# Side-chain swaps in a minibinder for a Roadblock/LAMTOR2 protein

The target is a Roadblock/LAMTOR2 domain-containing protein from Tenacibaculum.

Target sequence: MDLKSIISKTNSKAIYLINEDGNILDFYSEENQSNTLKDKTAAFNTAIFNMSSHFLNTFYNAELNEIILKSNTQNIILIKHKQYIIALLSDENLNISLIELILKKEFNH

Starting binder sequence: DVDLHFDPNKTKEYLFEQPGGILVHIIAYIDEDEDGEPMLVAIVTLEDPKGEETTVKFRIYADGNKTIIEIEFIPN

Predicted structure:
């Protein structure tokens, strides 16, 4: 997977490829980030995704596919792809449909 | 590698370590949103190896066919 290409096509600031256990399998950012910030971000995103997944399973018998977190300064999109969680960070609104299309191409080659 | 199965009738507490020596502390319980529907509340504290803590409260609920997560950073 070419994370630099994905960032360029989606105009995002950082991208994490995380497994279900919270391990960072790959990472790319336009700006330098400390290892501590990367590790905290991965732990936070894993916790949110897993808890949201359990919520949907418990109350709606549904499978979680994506989460969109919006704030006044930064947005985070978490997308489940097979056994991976892909986290994209941006200070701008991201086009979810475009991101899903780009990710589909990257995983299918 | 913690199984976060949630019992809607109980407050749950989880404490585990993630990569990079990050300690994760989670308190989770069910509350109600504005319409009386279930809402998951989770208070997550991340502690790095230097002992610096970051605490975030988030509320998770359904709105139509979407899942909404509201996030509040708690000052230390």
């Amino acid at each position: 997977m070419d994370l630099k290409s994905i960032i360029s096509k989606t105009n995002s600031k950082a991208i994490y490829l995380i497994n279900e256990d919270g391990n960072i399998l790959d990472f790319y950012s336009e700006e330098n980030q400390s290892n501590t910030l990367k590790d905290k971000t991965a732990a936070f995103n894993t916790a949110i995704f897993n808890m949201s997944s359990h919520f949907l399973n418990t109350f709606y018998n549904a499978e979680l596919n994506e989460i969109i977190l919006k704030s006044n300064t930064q947005n985070i999109i978490l997308i489940k792809h097979k056994q991976y969680i892909i986290a994209l960070l941006s200070d701008e609104n991201l086009n979810i449909s475009l991101i899903e299309l780009i990710l589909k191409k990257e995983f299918n080659h | 590698d913690v199984d976060l199965h949630f019992d809607p009738n109980k407050t749950k507490e989880y404490l585990f370590e993630q990569p990079g020596g990050i300690l994760v502390h989670i308190i989770a319980y069910i509350d109600e949103d504005e319409d009386g529907e279930p809402m998951l509340v989770a208070i997550v504290t991340l502690e790095d190896p230097k002992g610096e803590e970051t605490t975030v409260k988030f509320r998770i609920y359904a709105d139509g066919n979407k899942t909404i997560i509201e996030i509040e950073f708690i000052p230390n």

All structures and binding outcomes here come from computational predictions, not measurements.

## Design 1

Against the target, the variant with alanine 42 to lysine and glutamate 53 to leucine is predicted to perform worse than the starting binder, our first reference. Binder Ala42 rests against target Met51, while Glu53 only grazes the target. The new design has no reliably modelled pose, so its contacts are unknown, but a charge beside greasy Met51 is a plausible liability.

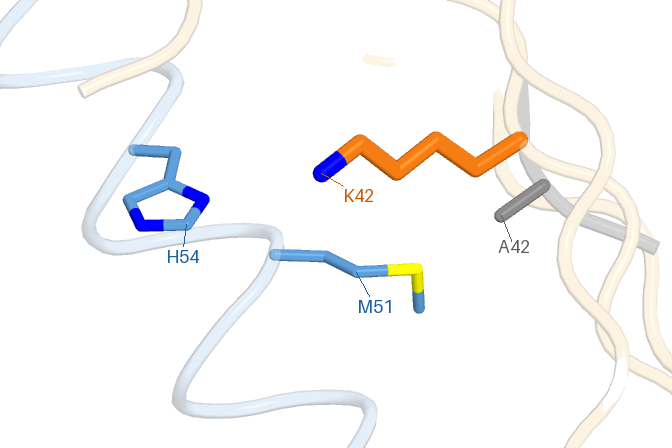
Alanine 42 to lysine beside target Met51 and His54, with the old side chain gray, the new one orange and target residues blue. These views use one predicted model apiece and draw its polar contacts as dashes; the discussion ignores those that don't recur across predictions.

## Design 2

Swapping threonine 67 to alanine and isoleucine 69 to valine is strongly favorable for predicted binding. Binder Thr67 hardly reached the target, but Ala67 forms backbone hydrogen bonds with target Glu66 and Ile68. Val69 gives up target Ile48, keeps Ile67 and Leu69, and bonds to the backbones of Ile68 and Lys70. Smaller side chains probably let the binder's fifth strand come close enough to pair with the target's strand. Both swaps enter the reference.

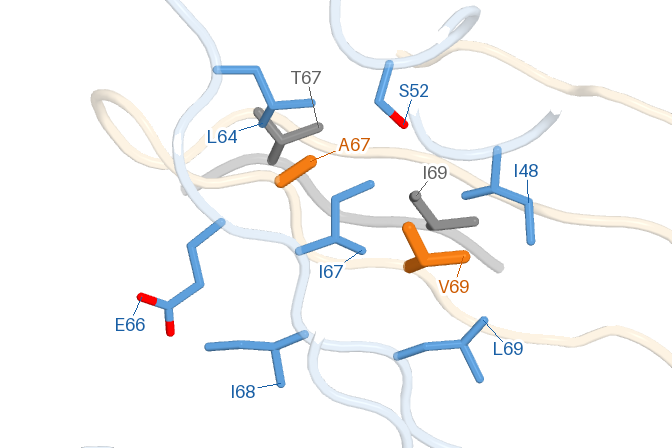
Threonine 67 to alanine and isoleucine 69 to valine, with target Ile48 and Glu66 through Leu69.

## Design 3

Introducing glutamate 37 to phenylalanine and valine 44 to tryptophan is expected to lower binding sharply. Binder Phe37 cannot keep the glutamate's hydrogen bond to target Tyr60. Trp44 extends the valine's contact with target Phe44 to Ala47, Ile48 and Met51, but binder Leu46 leaves target Lys40. The bulky ring may crowd this helix, though either swap could be responsible.

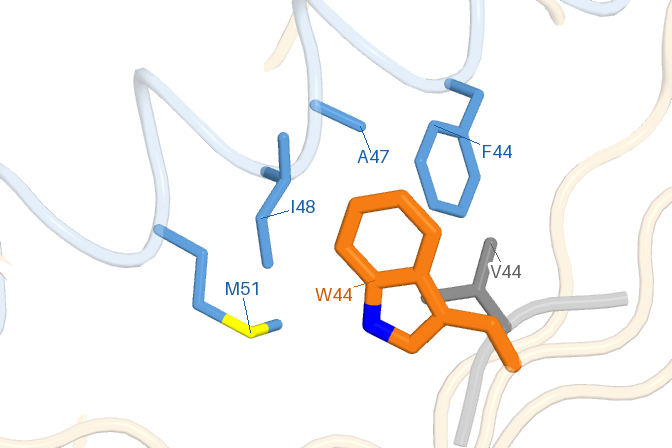
Valine 44 to tryptophan, with target Phe44, Ala47, Ile48 and Met51.

## Design 4

After swapping leucine 4 to phenylalanine and leucine 40 to arginine, the computed affinity is lower. Binder position 4 moves from target Asn50, Met51 and His54 to Phe59. Arg40 retains the leucine's contacts with target Met51 and Phe55 and adds hydrogen bonds to His54 and the Met51 backbone. These may not repay the cost of putting a charge on a hydrophobic patch.

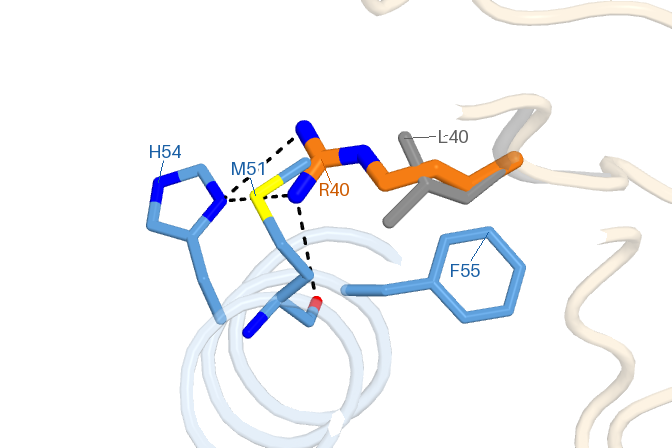
Leucine 40 to arginine, with target Met51, His54 and Phe55.

## Design 5

Modelled binding after isoleucine 22 to valine and glycine 64 to leucine appears reduced. Binder Val22 keeps target Asp39 and adds Lys40 and Ala43, while Leu64, like the glycine, only brushes target Leu56. Losses elsewhere may matter more, including the salt bridge from binder Asp48 to target Lys40.

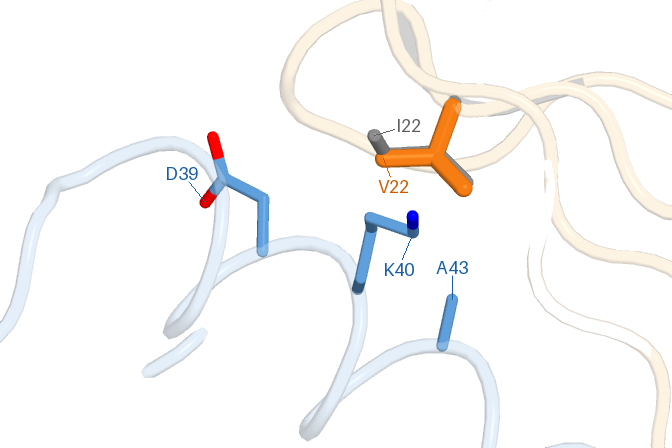
Isoleucine 22 to valine, with target Asp39, Lys40 and Ala43.

## Design 6

The variant with lysine 66 to arginine and isoleucine 71 to alanine is predicted to perform better than the reference. Binder position 66 moves its salt bridge from target Glu100 to Glu66 and now also lies against Ile68. Ala71 loses target Ser71, keeps Leu69 and gains a backbone hydrogen bond with Lys70. Together the swaps seem to secure the strand pairing, and both are carried forward.

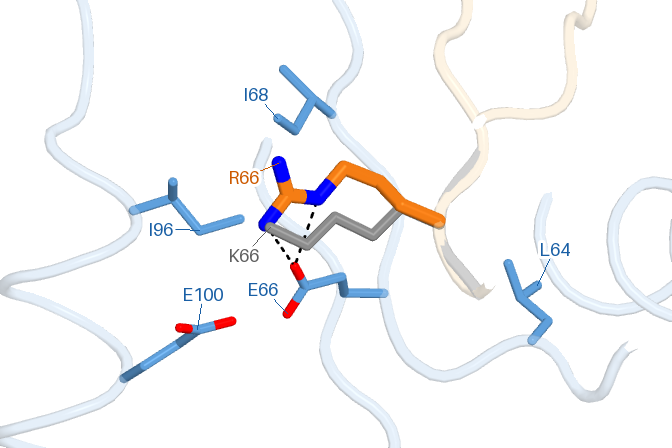
Lysine 66 to arginine, with target Glu66, Ile68 and Glu100.

## Design 7

Swapping arginine 66 to glutamate and alanine 67 to valine is strongly unfavorable for predicted binding. The new glutamate loses the arginine's hold on target Glu66 and Ile68, as might be expected of an acid near another acid. Binder Val67 reaches target Leu56 but forfeits the alanine's backbone hydrogen bonds. Charge repulsion and added bulk could both pry the strands apart.

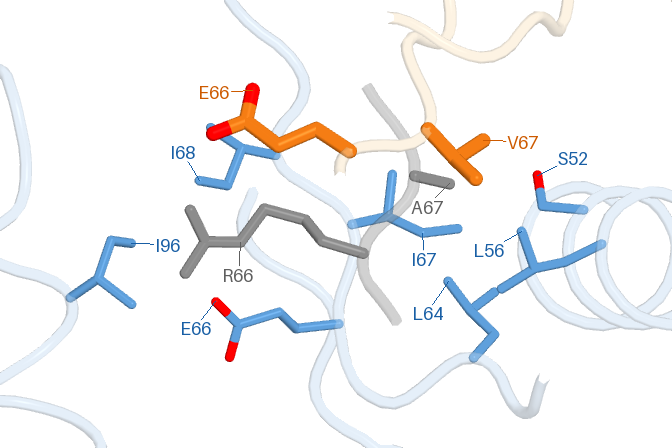
Arginine 66 to glutamate and alanine 67 to valine, with target Leu56, Glu66 and Ile68.

## Design 8

Introducing leucine 4 to phenylalanine and proline 19 to threonine is expected to leave binding intact. Binder Phe4 adds target Asn50 and His54 to the leucine's Met51 contact. Thr19 trades the proline's packing against target Gly22 and Asn23 for a hydrogen bond to Asn23, and binder Ile60 loses target Phe55. Gains and losses may cancel, and the reference stays.

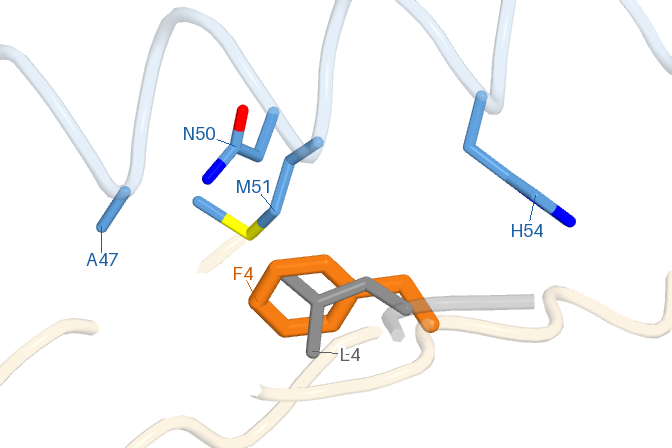
Leucine 4 to phenylalanine, with target Asn50, Met51 and His54.

## Design 9

After swapping proline 38 to leucine and asparagine 65 to phenylalanine, the computed affinity is about the same. Binder Leu38 covers target Phe55 and Phe59 as the proline did. Phe65 loses a hydrogen bond to the backbone of target Glu63, but touches Ala62 and preserves the backbone pairing with target Asn65. Neither swap is kept.

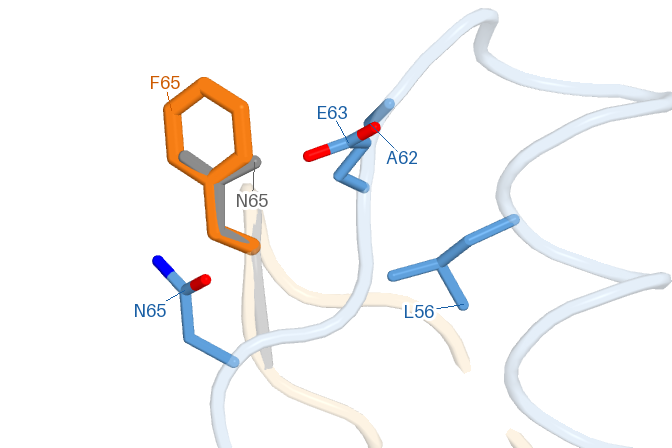
Asparagine 65 to phenylalanine, with target Ala62, Glu63 and Asn65.

## Design 10

Modelled binding after tyrosine 61 to glutamate and alanine 62 to methionine looks weaker. Binder position 61 loses a faint contact with target Phe55, and Met62 meets the same target residues as the alanine, Leu56 and Tyr60. The cost may be indirect: binder Glu37 loses its hydrogen bond to target Tyr60, and binder Asp48 its salt bridge to target Lys40.

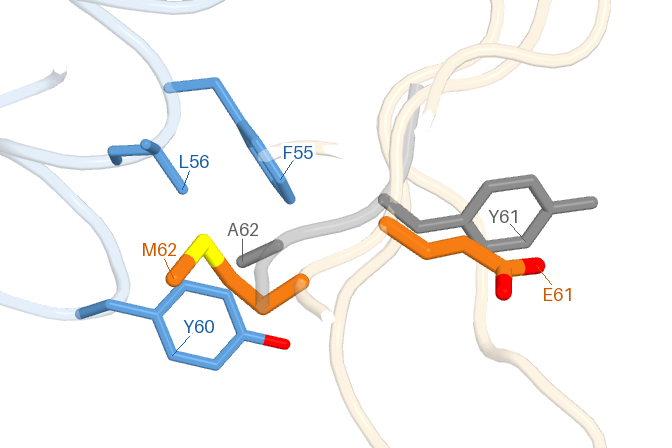
Tyrosine 61 to glutamate and alanine 62 to methionine, with target Phe55, Leu56 and Tyr60.

## Design 11

The variant with phenylalanine 58 to tyrosine and phenylalanine 73 to methionine is predicted to perform on par with the reference. Either ring at binder position 58 sits against target Phe44, Ile48 and Leu69, so the added hydroxyl seems tolerated. Met73 gives up only a glancing contact with target Thr73. The reference is unchanged.

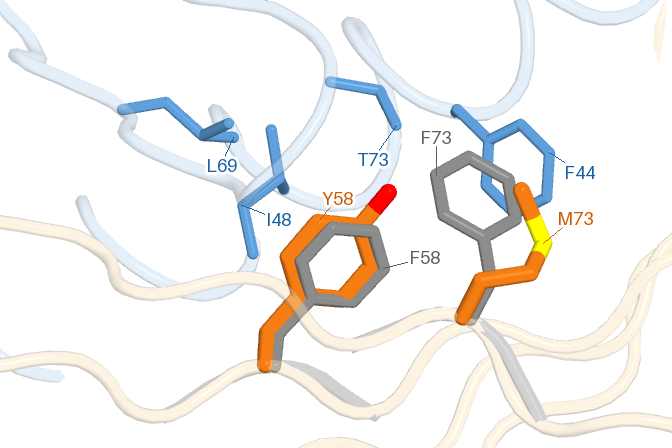
Phenylalanine 58 to tyrosine and phenylalanine 73 to methionine, with target Phe44, Ile48, Leu69 and Thr73.

## Design 12

Swapping isoleucine 60 to asparagine and arginine 66 to tyrosine is unfavorable for predicted binding. Binder Asn60 replaces packing against target Ser52 and Phe55 with a hydrogen bond to Ser52. Tyr66 still lies along target Glu66 and Ile68 and hydrogen-bonds to Glu100, but cannot make the arginine's salt bridge. The new bonds apparently do not make up for the lost packing and charge pairing.

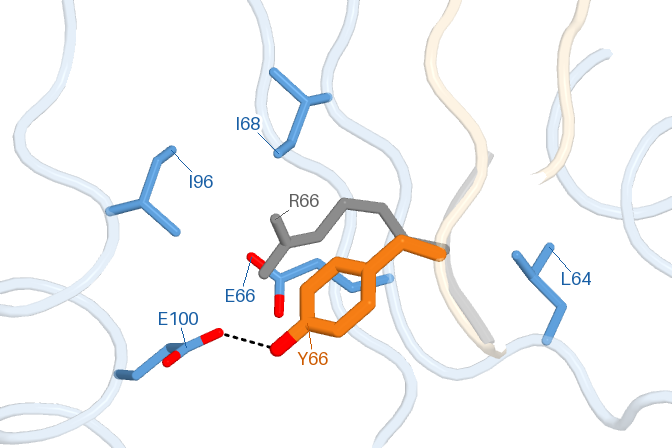
Arginine 66 to tyrosine, with target Glu66, Ile68 and Glu100.

## Design 13

Introducing leucine 4 to phenylalanine and phenylalanine 6 to leucine is expected to leave binding much as it is. Binder Phe4 again spreads from target Met51 to Asn50 and His54, while Leu6 keeps target His54 and adds Phe55. Binder Glu37, however, loses its bond to target Tyr60. The loop seems to accept either hydrophobic arrangement, and the reference stands.

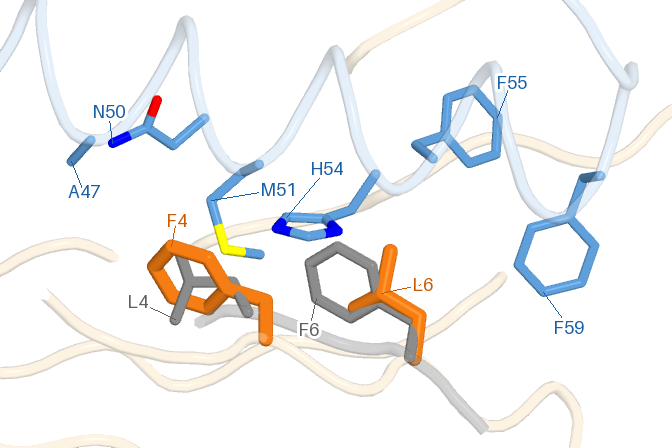
Leucine 4 to phenylalanine and phenylalanine 6 to leucine, with target Asn50, Met51, His54 and Phe55.

## Design 14

After swapping alanine 42 to leucine and isoleucine 68 to valine, the computed affinity is essentially unchanged. Binder Leu42 meets target Met51 as the alanine did, while the shorter Val68 nearly loses touch with target Ile68. Set beside design 1, this suggests that position 42 tolerates hydrophobic bulk better than charge, although both designs include a second swap. These swaps are not adopted.

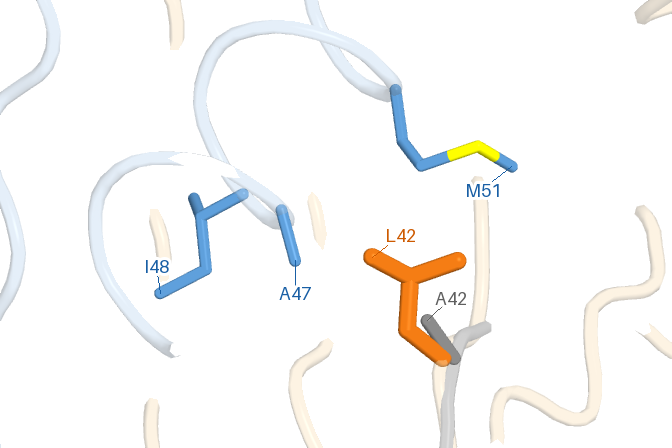
Alanine 42 to leucine, with target Ala47, Ile48 and Met51.

## Design 15

Modelled binding after asparagine 65 to phenylalanine and alanine 67 to isoleucine appears greatly reduced. Binder Ile67 reaches target Phe55, Leu56 and Leu64 but loses the alanine's backbone bonds, and Phe65 keeps none of the asparagine's contacts. Phe65 was tolerated in design 9, so suspicion falls on Ile67. Like threonine and valine, it branches close to the backbone and may hold the strands apart.

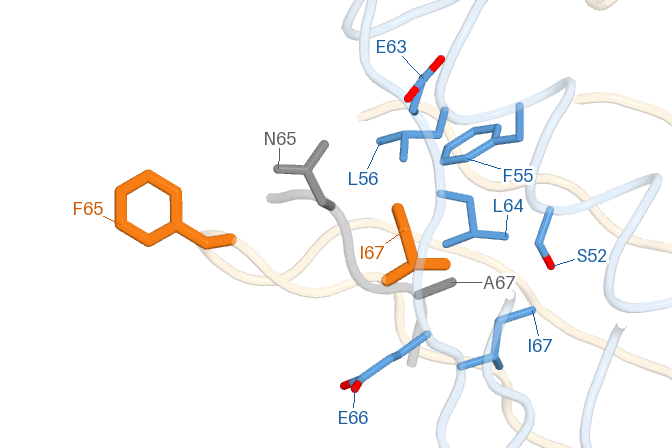
Asparagine 65 to phenylalanine and alanine 67 to isoleucine, with target Phe55, Leu56, Leu64 and Glu66.

## Design 16

The variant with leucine 4 to phenylalanine and phenylalanine 58 to valine is predicted to outperform the reference. Binder Phe4 keeps target Met51, adds Asn50 and His54, and makes a backbone hydrogen bond to His54. Val58 retains target Phe44 and Ile48 but releases Leu69, while binder Ile22 gains target Lys40 and Ala43. Earlier designs with Phe4 brought no gain, which points to Val58 or the combination, though the contacts do not clearly explain why. Both swaps join the reference.

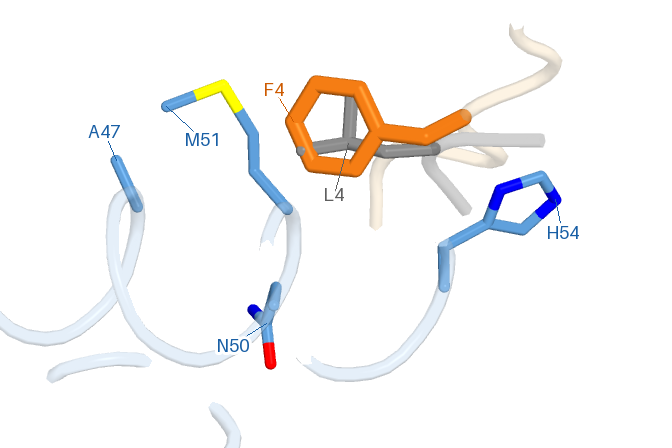
Leucine 4 to phenylalanine, with target Ala47, Asn50, Met51 and His54.

## Design 17

Swapping glutamine 18 to arginine and tyrosine 61 to valine is neutral for predicted binding. Binder Arg18 preserves the glutamine's contact with target Ala43 and its hydrogen bond to the Asp21 backbone, adding packing against Asp21 but no salt bridge. Val61, like the tyrosine, only skims target Phe55. Neither swap is carried forward.

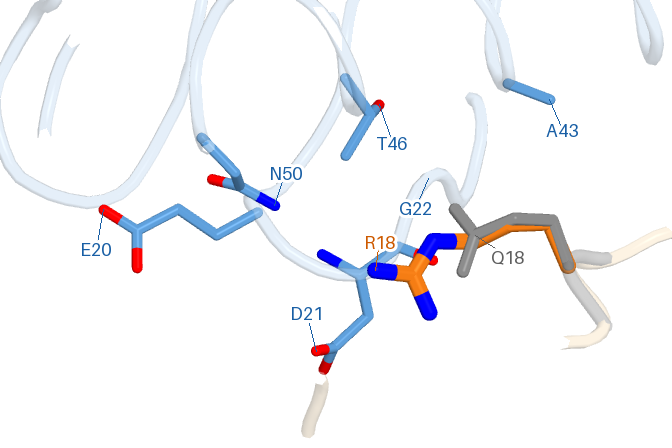
Glutamine 18 to arginine, with target Asp21 and Ala43.

## What this target wants from a binder

Design 16 is the best of the series, with far better predicted binding than the start. It combines Phe4, Val58, Arg66, Ala67, Val69 and Ala71.

Final binder sequence: DVDFHFDPNKTKEYLFEQPGGILVHIIAYIDEDEDGEPMLVAIVTLEDPKGEETTVKVRIYADGNRAIVEAEFIPN

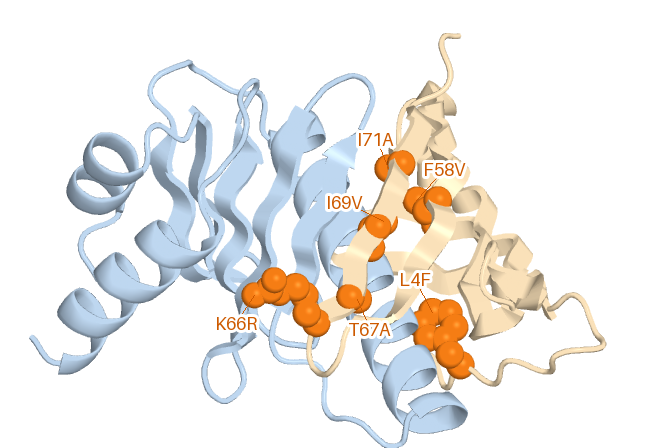
The final complex, with the target pale blue, the binder pale orange and side chains that differ from the start as orange spheres.

Above all, the predictions favor a binder strand that pairs backbone to backbone with target Glu66 through Lys70. That pairing goes with small side chains at binder positions 67, 69 and 71, and with an arginine at 66 that forms a salt bridge to target Glu66.

They also favor hydrophobic cover for the target's helical face. Binder Phe4, Phe6, Ile26, Leu40 and Ala42 surround target Met51. Binder Leu46, Val56 and Val58 meet target Phe44, and binder Ile30 and Pro38 cover target Phe55 and Phe59. Polar residues add hydrogen bonds, notably binder Glu37 to target Tyr60.

Because the swaps come in pairs, individual blame remains an inference. The clearest thing to avoid is a branched side chain at binder position 67. The predictions also disfavor designs that put a positive charge at 40 or 42, remove it from 66, or combine large rings at 37 and 44. Extra side-chain contact seems a poor trade whenever it costs the backbone pairing.